Minibinder design against the Ben and cat operon transcriptional regulator

The target was the Ben and cat operon transcriptional regulator.

Target sequence: MNIELRHLEYFRAVAEELNFGRAAERLFISQPGLSRQIKQMEEILEVQLFERTKRKVQLTPAGHFLKTEVDYIFNHLDLTKTQIKEIAAGNIGELRVGFLGSAAHTVIPELLVKISQTFPGIQTTLEELSNAMQIEMLEKDKLDLGFVRLARVPEALEMRLVHQDTFSLVLLKDHPLSADDFKHIGQLKEENFILFSQDYSSIYYDKIMSICEDRGFTPKITHKSVHALTIFKLVEAGLGVAIVPTSLKQGYDLKVKFIELDKIKQKTELYAVWKKGNKNAALGKVLGLIKINGDINRY

Starting binder, the first template: MAEVRLQLQLLELHYHDLQVDYEDQRRLRRENPGDRKLVRVADKEMRKAREEMRATRREIRAARRELRALRRAAQ

Predicted structure:
């Protein structure tokens, strides 16, 4: 016969009261019944847990050790019940997040800070993934949340606009064209262009190409990169000019200058994406922290 | 403990960014061997990225040790 939780409960009551009558009263059982249960427990363990004289009940050394362990066991059960409720509510758990490198300097750090402050029990794992890979992994339940630059996603997924950004021209700091002298991108038609590659995002690449095409020229593309810092370093070295999202100007201290293209129609959008019916309760909590670009007019 | 976990994640994000930069520079160097100016830029930036990766890796190890110590103290 093995020790049961009821034995531990009865033992704790006697150990706390040091009086079988008061312990039995507290437990709503008979004193003879309680005494039998304690004797049975001592028989199972093959040790005495209490010393009893005519006037006194006290713990043996083994009883003192058991009292400490029983207090831990019941406290741990209470903590476990609380954690189960928090897991079910989504306040504790894991969330697998994919992102494009352009989000690594803005949206992702902001989100991590908000999660740490609001839901410290949610742990995230982060992976830089292409648009296409994020979609595939979301559909296969290998990712919970993605951050992509896509115009649409498969029907199984949902998307939400997180951030809209303008494009900026990137020039060597000492480039003769000033912001005051800039009128349109066509003034740069003879320059070498350093752009994000199509492999990074074909839609993003096409938007940059269309900016130039709107002014009647095809840019001379001399270098392509998948990383903004690389592009800025090449511009700083005098190897060409670039067009990038304006928000990227905030992360770097390089000898380049930015001219915002605020009068063109092309914008870049970042979307949060997740699978419809995702059962990870932490996802709902984290989605609540992502600012919807509520400044977008809703017509 | 949540603060050390946040610090660790930000460091890991930074380390990843350095790895991507290093590989992109390496690719550009390999694809443009005759472009002397680009090769010099790539070589310089690869060296800087390696140095920063070593420093960041040390910070990551320190943050991981602190997190383990905090977990043990919470038991």
């Amino acid at each position: 016969m093995n020790i049961e939780l009821r034995h531990l409960e009865y033992f704790r009551a006697v150990a706390e009261e040091l009086n079988f009558g008061r312990a039995a009263e507290r437990l709503f059982i008979s004193q003879p019944g309680l005494s039998r249960q304690i004797k049975q427990m001592e028989e199972i363990l093959e040790v005495q847990l209490f010393e009893r004289t005519k006037r006194k009940v006290q713990l043996t050394p083994a009883g003192h050790f058991l009292k400490t362990e029983v207090d831990y066991i019941f406290n741990h059960l209470d903590l476990t019940k609380t954690q189960i409720k928090e897991i079910a509510a989504g306040n504790i758990g894991e969330l697998r997040v994919g992102f494009l490198g352009s989000a690594a300097h803005t949206v992702i750090p902001e989100l991590l800070v908000k999660i740490s402050q609001t839901f410290p029990g949610i742990q995230t794992t982060l992976e830089e993934l292409s648009n296409a890979m994020q979609i595939e992994m979301l559909e296969k339940d290998k990712l919970d949340l993605g951050f992509v630059r896509l115009a649409r996603v498969p029907e199984a997924l949902e998307m939400r606009l997180v951030h809209q950004d303008t494009f900026s021209l990137v020039l060597l700091k000492d480039h003769p064209l000033s912001a005051d002298d800039f009128k349109h991108i066509g003034q740069l038609k003879e320059e070498n262009f350093i752009l994000f590659s199509q492999d990074y995002s074909s839609i993003y690449y096409d938007k940059i190409m269309s900016i130039c095409e709107d002014r009647g020229f095809t840019p001379k593309i001399t270098h392509k990169s998948v990383h903004a810092l690389t592009i800025f370093k090449l511009v700083e070295a005098g190897l060409g000019v670039a067009i990038v999202p304006t928000s990227l100007k905030q992360g770097y201290d390089l000898k380049v200058k930015f001219i915002e293209l605020d009068k063109i129609k092309q914008k870049t959008e970042l979307y949060a994406v997740w699978k419809k019916g995702n059962k990870n309760a932490a996802l709902g909590k984290v989605l609540g922290l992502i600012k919807i670009n509520g400044d977008i007019n809703r017509y | 403990m949540a603060e050390v976990r946040l610090q660790l994640q930000l460091l890991e994000l930074h380390y990843h960014d350095l790895q991507v930069d290093y590989e992109d520079q390496r690719r550009l160097r390999r694809e443009n061997p005759g472009d002397r100016k680009l090769v010099r830029v790539a070589d310089k930036e690869m060296r800087k990225a390696r140095e920063e990766m070593r420093a960041t890796r040390r910070e990551i190890r320190a943050a991981r040790r602190e997190l383990r110590a905090l977990r043990r103290a919470a038991q």

All structures and binding effects described here were predicted by computation, and none was measured.

The first step, Gln9Pro + Asp21Glu in the binder's first helix, was predicted to be neutral, so the template stayed. Pro9 kept contact with target Leu112 but lost glutamine's hydrogen bonds to target Thr124. The longer Glu21 still bonded to target Thr230 and added packing against it and Leu229. Gain and loss may have cancelled.

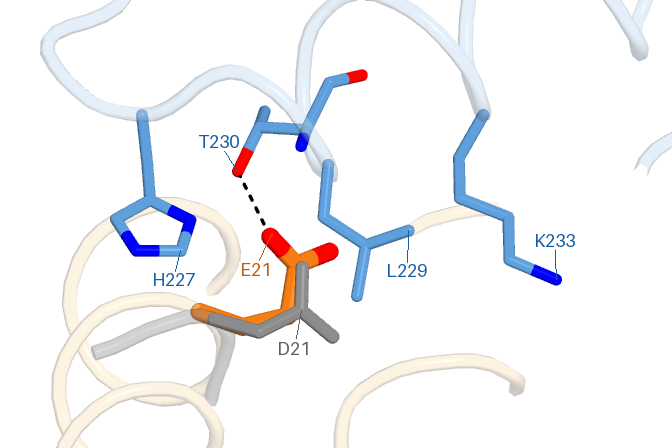
Asp21Glu, with the old side chain gray, the new one orange, and target His227, Leu229, Thr230 and Lys233 blue. These views use one predicted model apiece and draw its polar contacts as dashes; only those that persist from model to model count as bonds in the text.

Leu13Phe + Asp35Glu was predicted to bind better and became the template. In the first helix, Leu13 had rested against target Phe99, Ala104 and Pro109, whereas the aromatic ring met Phe99, Ile108 and Leu126, a hydrophobic patch. In the binder's loop, the longer Glu35 turned a glancing contact with target His223 into a hydrogen bond. Either mutation could have supplied the gain.

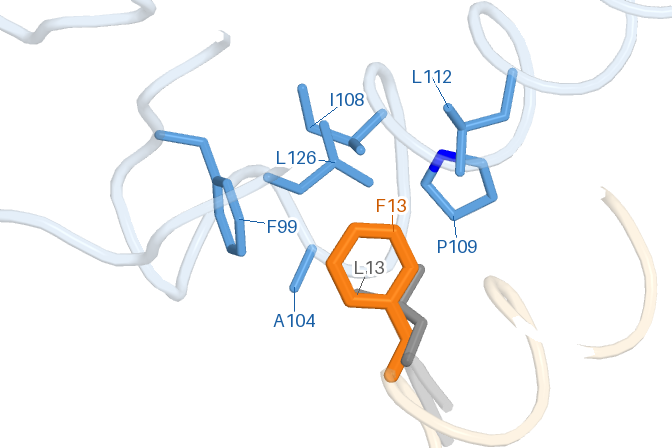
Leu13Phe among target Phe99, Ala104, Ile108, Pro109 and Leu126.

Arg5Glu + Val20Arg + Leu28Tyr made the design far less likely to bind, by the model. Arg5 had bonded to the backbone of target Pro120, Val20 had leaned on target His227, and Leu28 had brushed target residues including Leu234. The variant could not be placed reliably, so its contacts offered no explanation.

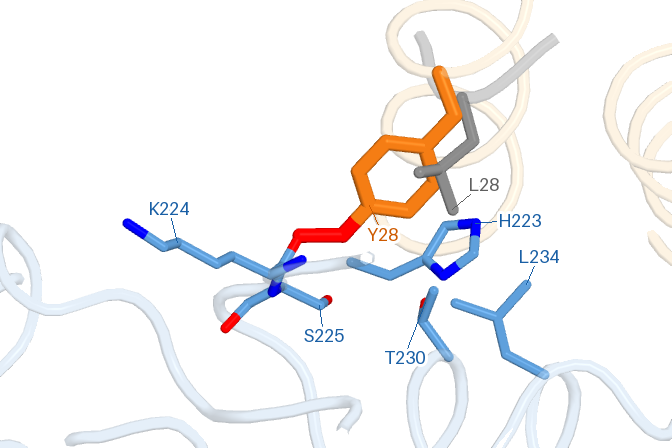
Leu28Tyr near target His223, Lys224, Thr230 and Leu234.

Val20Gln + Glu35His + Leu38Thr was inferior to the template by the score. Gln20 still lay against target His227, but His35 lost the hydrogen bond to target His223. Thr38, in the second helix, bonded to that histidine instead, giving up leucine's packing against it and target Leu234. Binder Asp24 also lost contacts, which may have contributed.

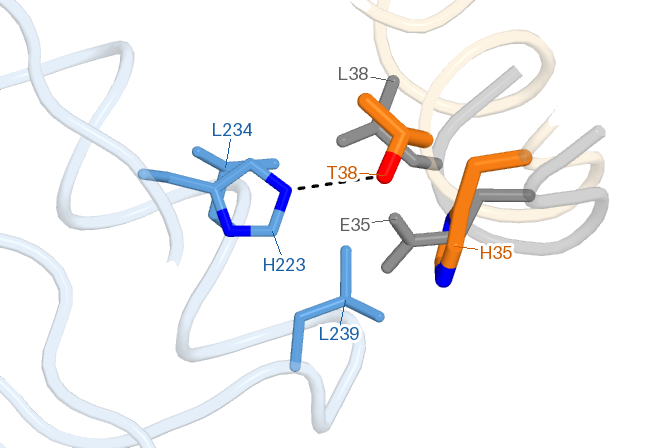
Leu38Thr + Glu35His beside target His223, Leu234 and Leu239.

With Gln9Ile + Asp21Ala + Asp24Ser, the design was predicted to bind far worse. Ile9 lost the hydrogen bonds to target Thr124, and Ala21 the bond to target Thr230. Ser24 still bonded to target Ser225 and Thr230, but lacked aspartate's packing and its bond to the target's Val226 backbone. The combined loss of polar anchors was a likely cause.

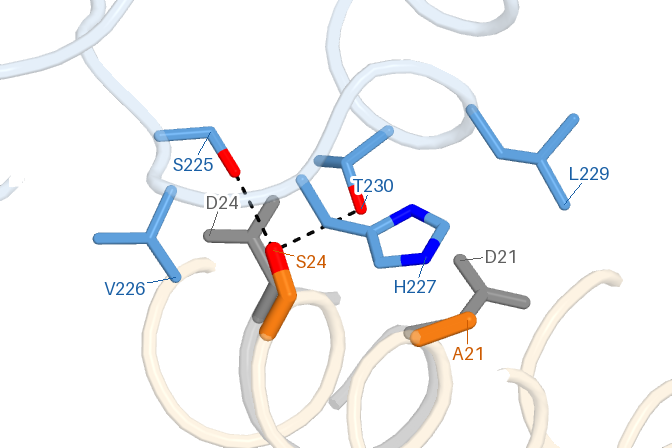
Asp24Ser + Asp21Ala opposite target Ser225, Val226, His227 and Thr230.

Gln9Trp + Phe13Trp + Leu38Asn was predicted to be deleterious. Trp9 gave up the bonds to target Thr124 and covered the patch Phe13 had occupied. Trp13 left target Ile108 and Leu126 for His105 and Glu128, while Asn38 traded packing for a hydrogen bond to target His223. The two large rings may have competed for one surface.

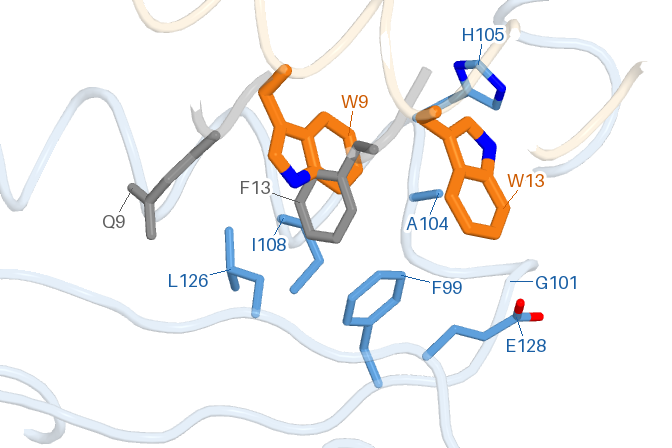
Phe13Trp + Gln9Trp with target Phe99, His105, Ile108, Leu126 and Glu128.

The next step, Phe13Ile + Asn32His + Val41Ala, was predicted to bind worse. The smaller, branched Ile13 kept target Leu126 but no longer reached Phe99 or Ile108. His32 settled against target His223, while Ala41 lost valine's light contact with the target helix bearing Ala237. This was consistent with a preference for phenylalanine at binder position 13, without isolating it.

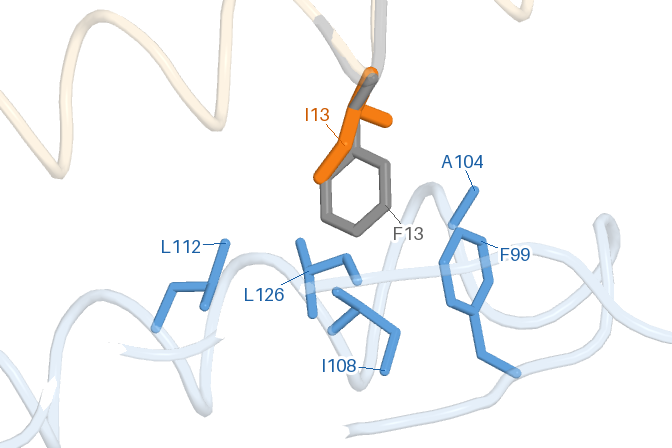
Phe13Ile among target Phe99, Ile108 and Leu126.

By the score, Leu10Ile + Asp17Ser + Leu38Ala was far inferior. In the template, Leu10 had covered target Pro109, Asp17 had hydrogen-bonded to target His105 and His227, and Leu38 had met target His223 and Leu234. No dependable complex emerged, so losing the link between His105 and His227 was only a possible cause.

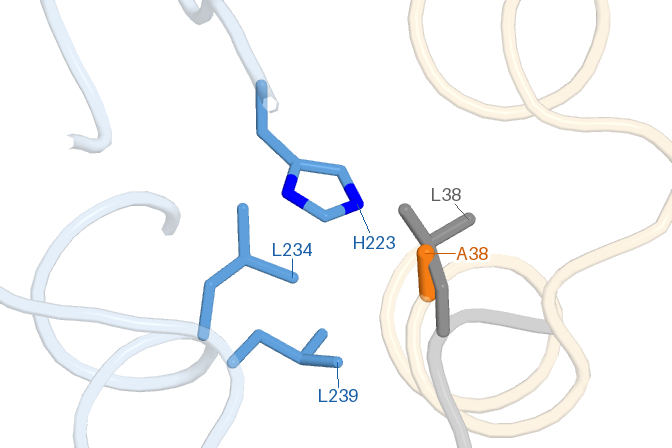
Leu38Ala near target His223, Leu234 and Leu239.

Ala2Tyr + Asp17Ser + Glu35Asp was predicted to be strongly deleterious. Tyr2 touched target Pro120, as alanine had. Ser17 lost the hydrogen bonds to target His105 and His227, and Asp35 lost the one to target His223. Both shortened side chains apparently lacked the reach to hold their histidines.

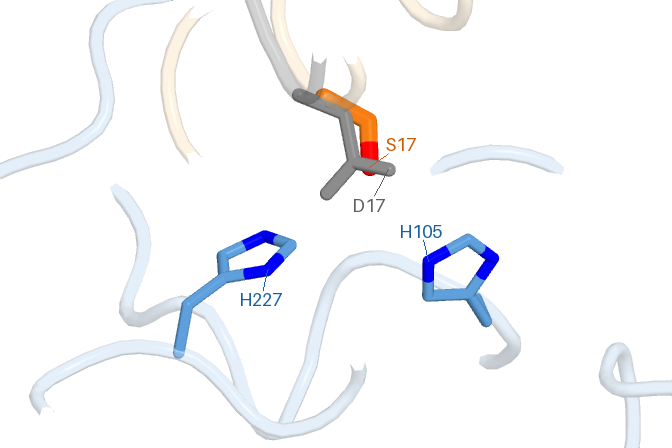
Asp17Ser with target His105 and His227.

Leu10Phe + His16Arg + Gly34Arg left the design less likely to bind, by the model. Phe10 extended its packing from target Pro109 to Leu112 and Val113, while binder Gln9 lost contact with that leucine. Arg16 only grazed target Glu128, where histidine had made a hydrogen bond, and Arg34 found no lasting partner. Opposite charge alone seemed a poor substitute for histidine's fit.

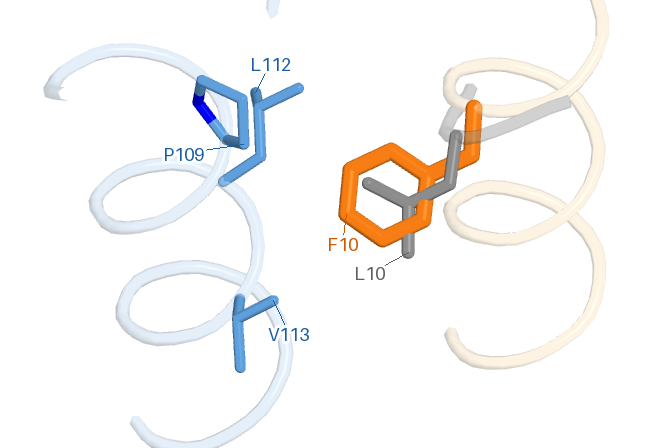
Leu10Phe beside target Pro109, Leu112 and Val113.

Leu28Ile + Glu35Pro + Lys48Met was predicted to bind much worse. Ile28 remained marginal to the interface, and Met48 removed a positive charge close to target Lys233. Pro35, however, lost the bond to target His223, and binder Leu38 came away from target Leu234. Proline may have reshaped the loop, outweighing any relief of repulsion.

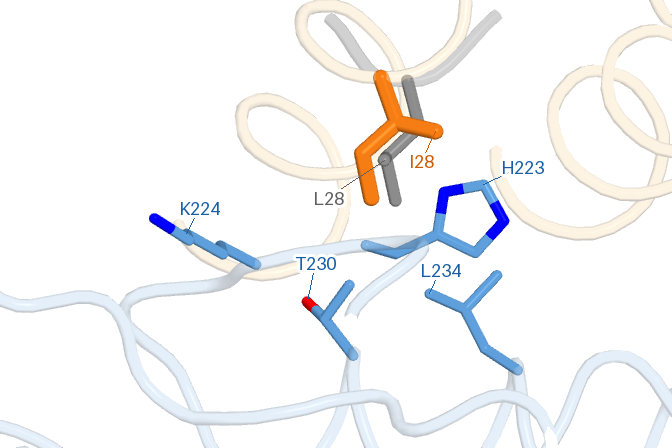
Leu28Ile near target His223, Lys224, Thr230 and Leu234.

Ala2Lys + Leu6Ile came out inferior by the score. Lys2 retained the contact with target Pro120. Ile6 kept target Leu112 and Ser116 but lost Val113, and binder Gln9 slipped off target Leu112. Branching nearer the backbone may have suited this target helix less well.

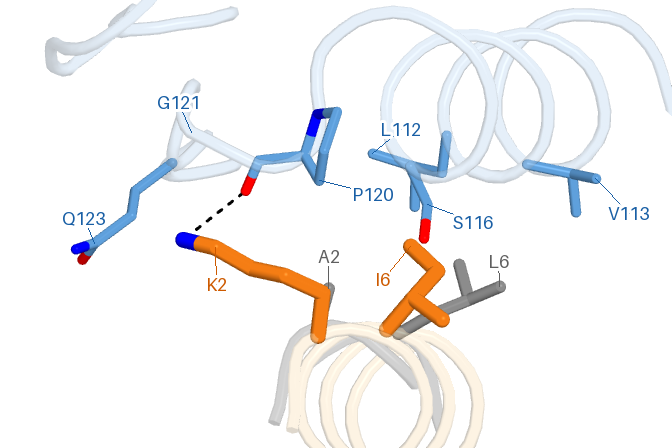
Leu6Ile + Ala2Lys with target Leu112, Val113, Ser116 and Pro120.

The step Leu6Gln + His14Ser + Glu66Phe gave a design far less likely to bind, by the model. Its placement on the target was uncertain. Of the replaced residues, only Leu6 had made steady contact, so a polar amide facing target Leu112 and Val113 was the main suspect, though effects on the binder's fold were also possible.

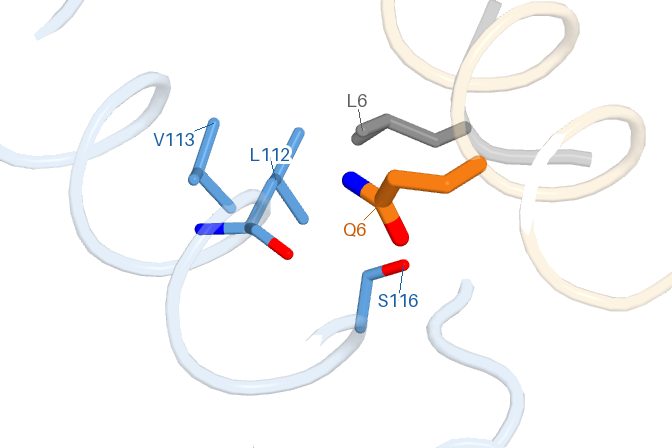
Leu6Gln opposite target Leu112, Val113 and Ser116.

Asp17Gly + Leu28Phe + Glu35Arg was predicted to be highly deleterious. It removed the carboxylates that had bonded to target His105, His227 and His223, put a flexible glycine in the first helix, and added bulk near target Leu234. Without a trustworthy bound structure, these possible causes could not be separated.

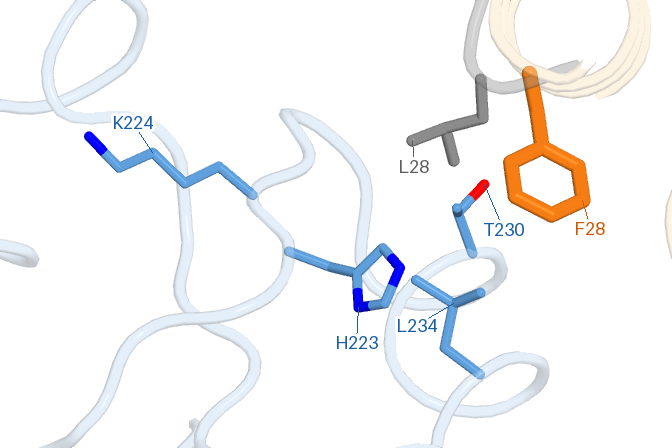
Leu28Phe near target His223, Lys224, Thr230 and Leu234.

Gln7Glu + Asp21Tyr + Leu38Ala was predicted to bind far better and became the template. Tyr21 gave up aspartate's hydrogen bond to target Thr230 but lay across target His227, Leu229 and Thr230. Binder position 7 made no steady contact before or after. Ala38 shed leucine's packing, while binder Leu28 took over the contact with target Leu234. The tyrosine's broad ring was the likeliest source of the gain, although it was never tested alone.

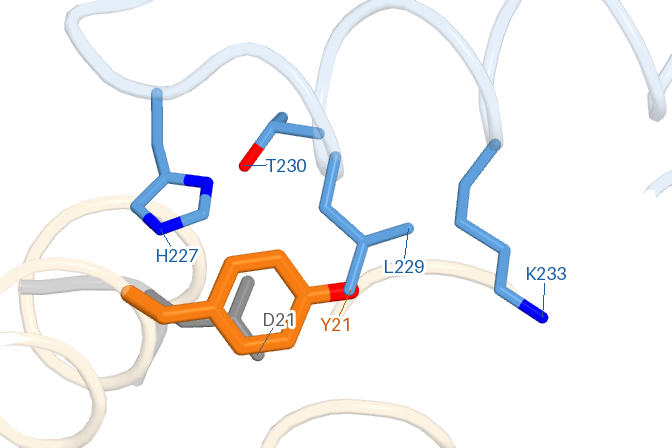
Asp21Tyr with target His227, Leu229, Thr230 and Lys233.

That design was the best overall, carrying Gln7Glu + Leu13Phe + Asp21Tyr + Asp35Glu + Leu38Ala. It was far superior to the start by the score, and its interface was modelled with confidence.

Final binder: MAEVRLELQLLEFHYHDLQVYYEDQRRLRRENPGERKAVRVADKEMRKAREEMRATRREIRAARRELRALRRAAQ

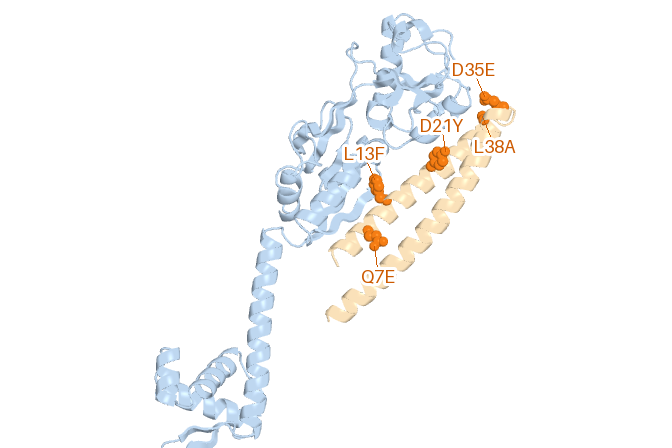
The whole final complex, with the target pale blue, the binder pale orange, and side chains that differ from the start as orange spheres.

The predictions favored an interface carried mainly by the binder's first helix, although every step combined mutations and each preference was therefore an inference. For packing, they favored Leu6 against target Leu112 and Val113, Leu10 on target Pro109, Phe13 in the target's Phe99, Ile108 and Leu126 patch, and Tyr21 across target His227, Leu229 and Thr230. For hydrogen bonding, they favored Gln9 at target Thr124, His16 at target Glu128, Asp17 between target His105 and His227, Asp24 at target Ser225 and Thr230, and the loop's Glu35 at target His223. Binder position 38 could be as small as alanine in the best design.

The predictions disfavored combinations that shortened binder Asp17 or Asp24, replaced Leu6 or Glu35, exchanged Phe13 for isoleucine or tryptophan, or put an aromatic ring or isoleucine in place of Leu28.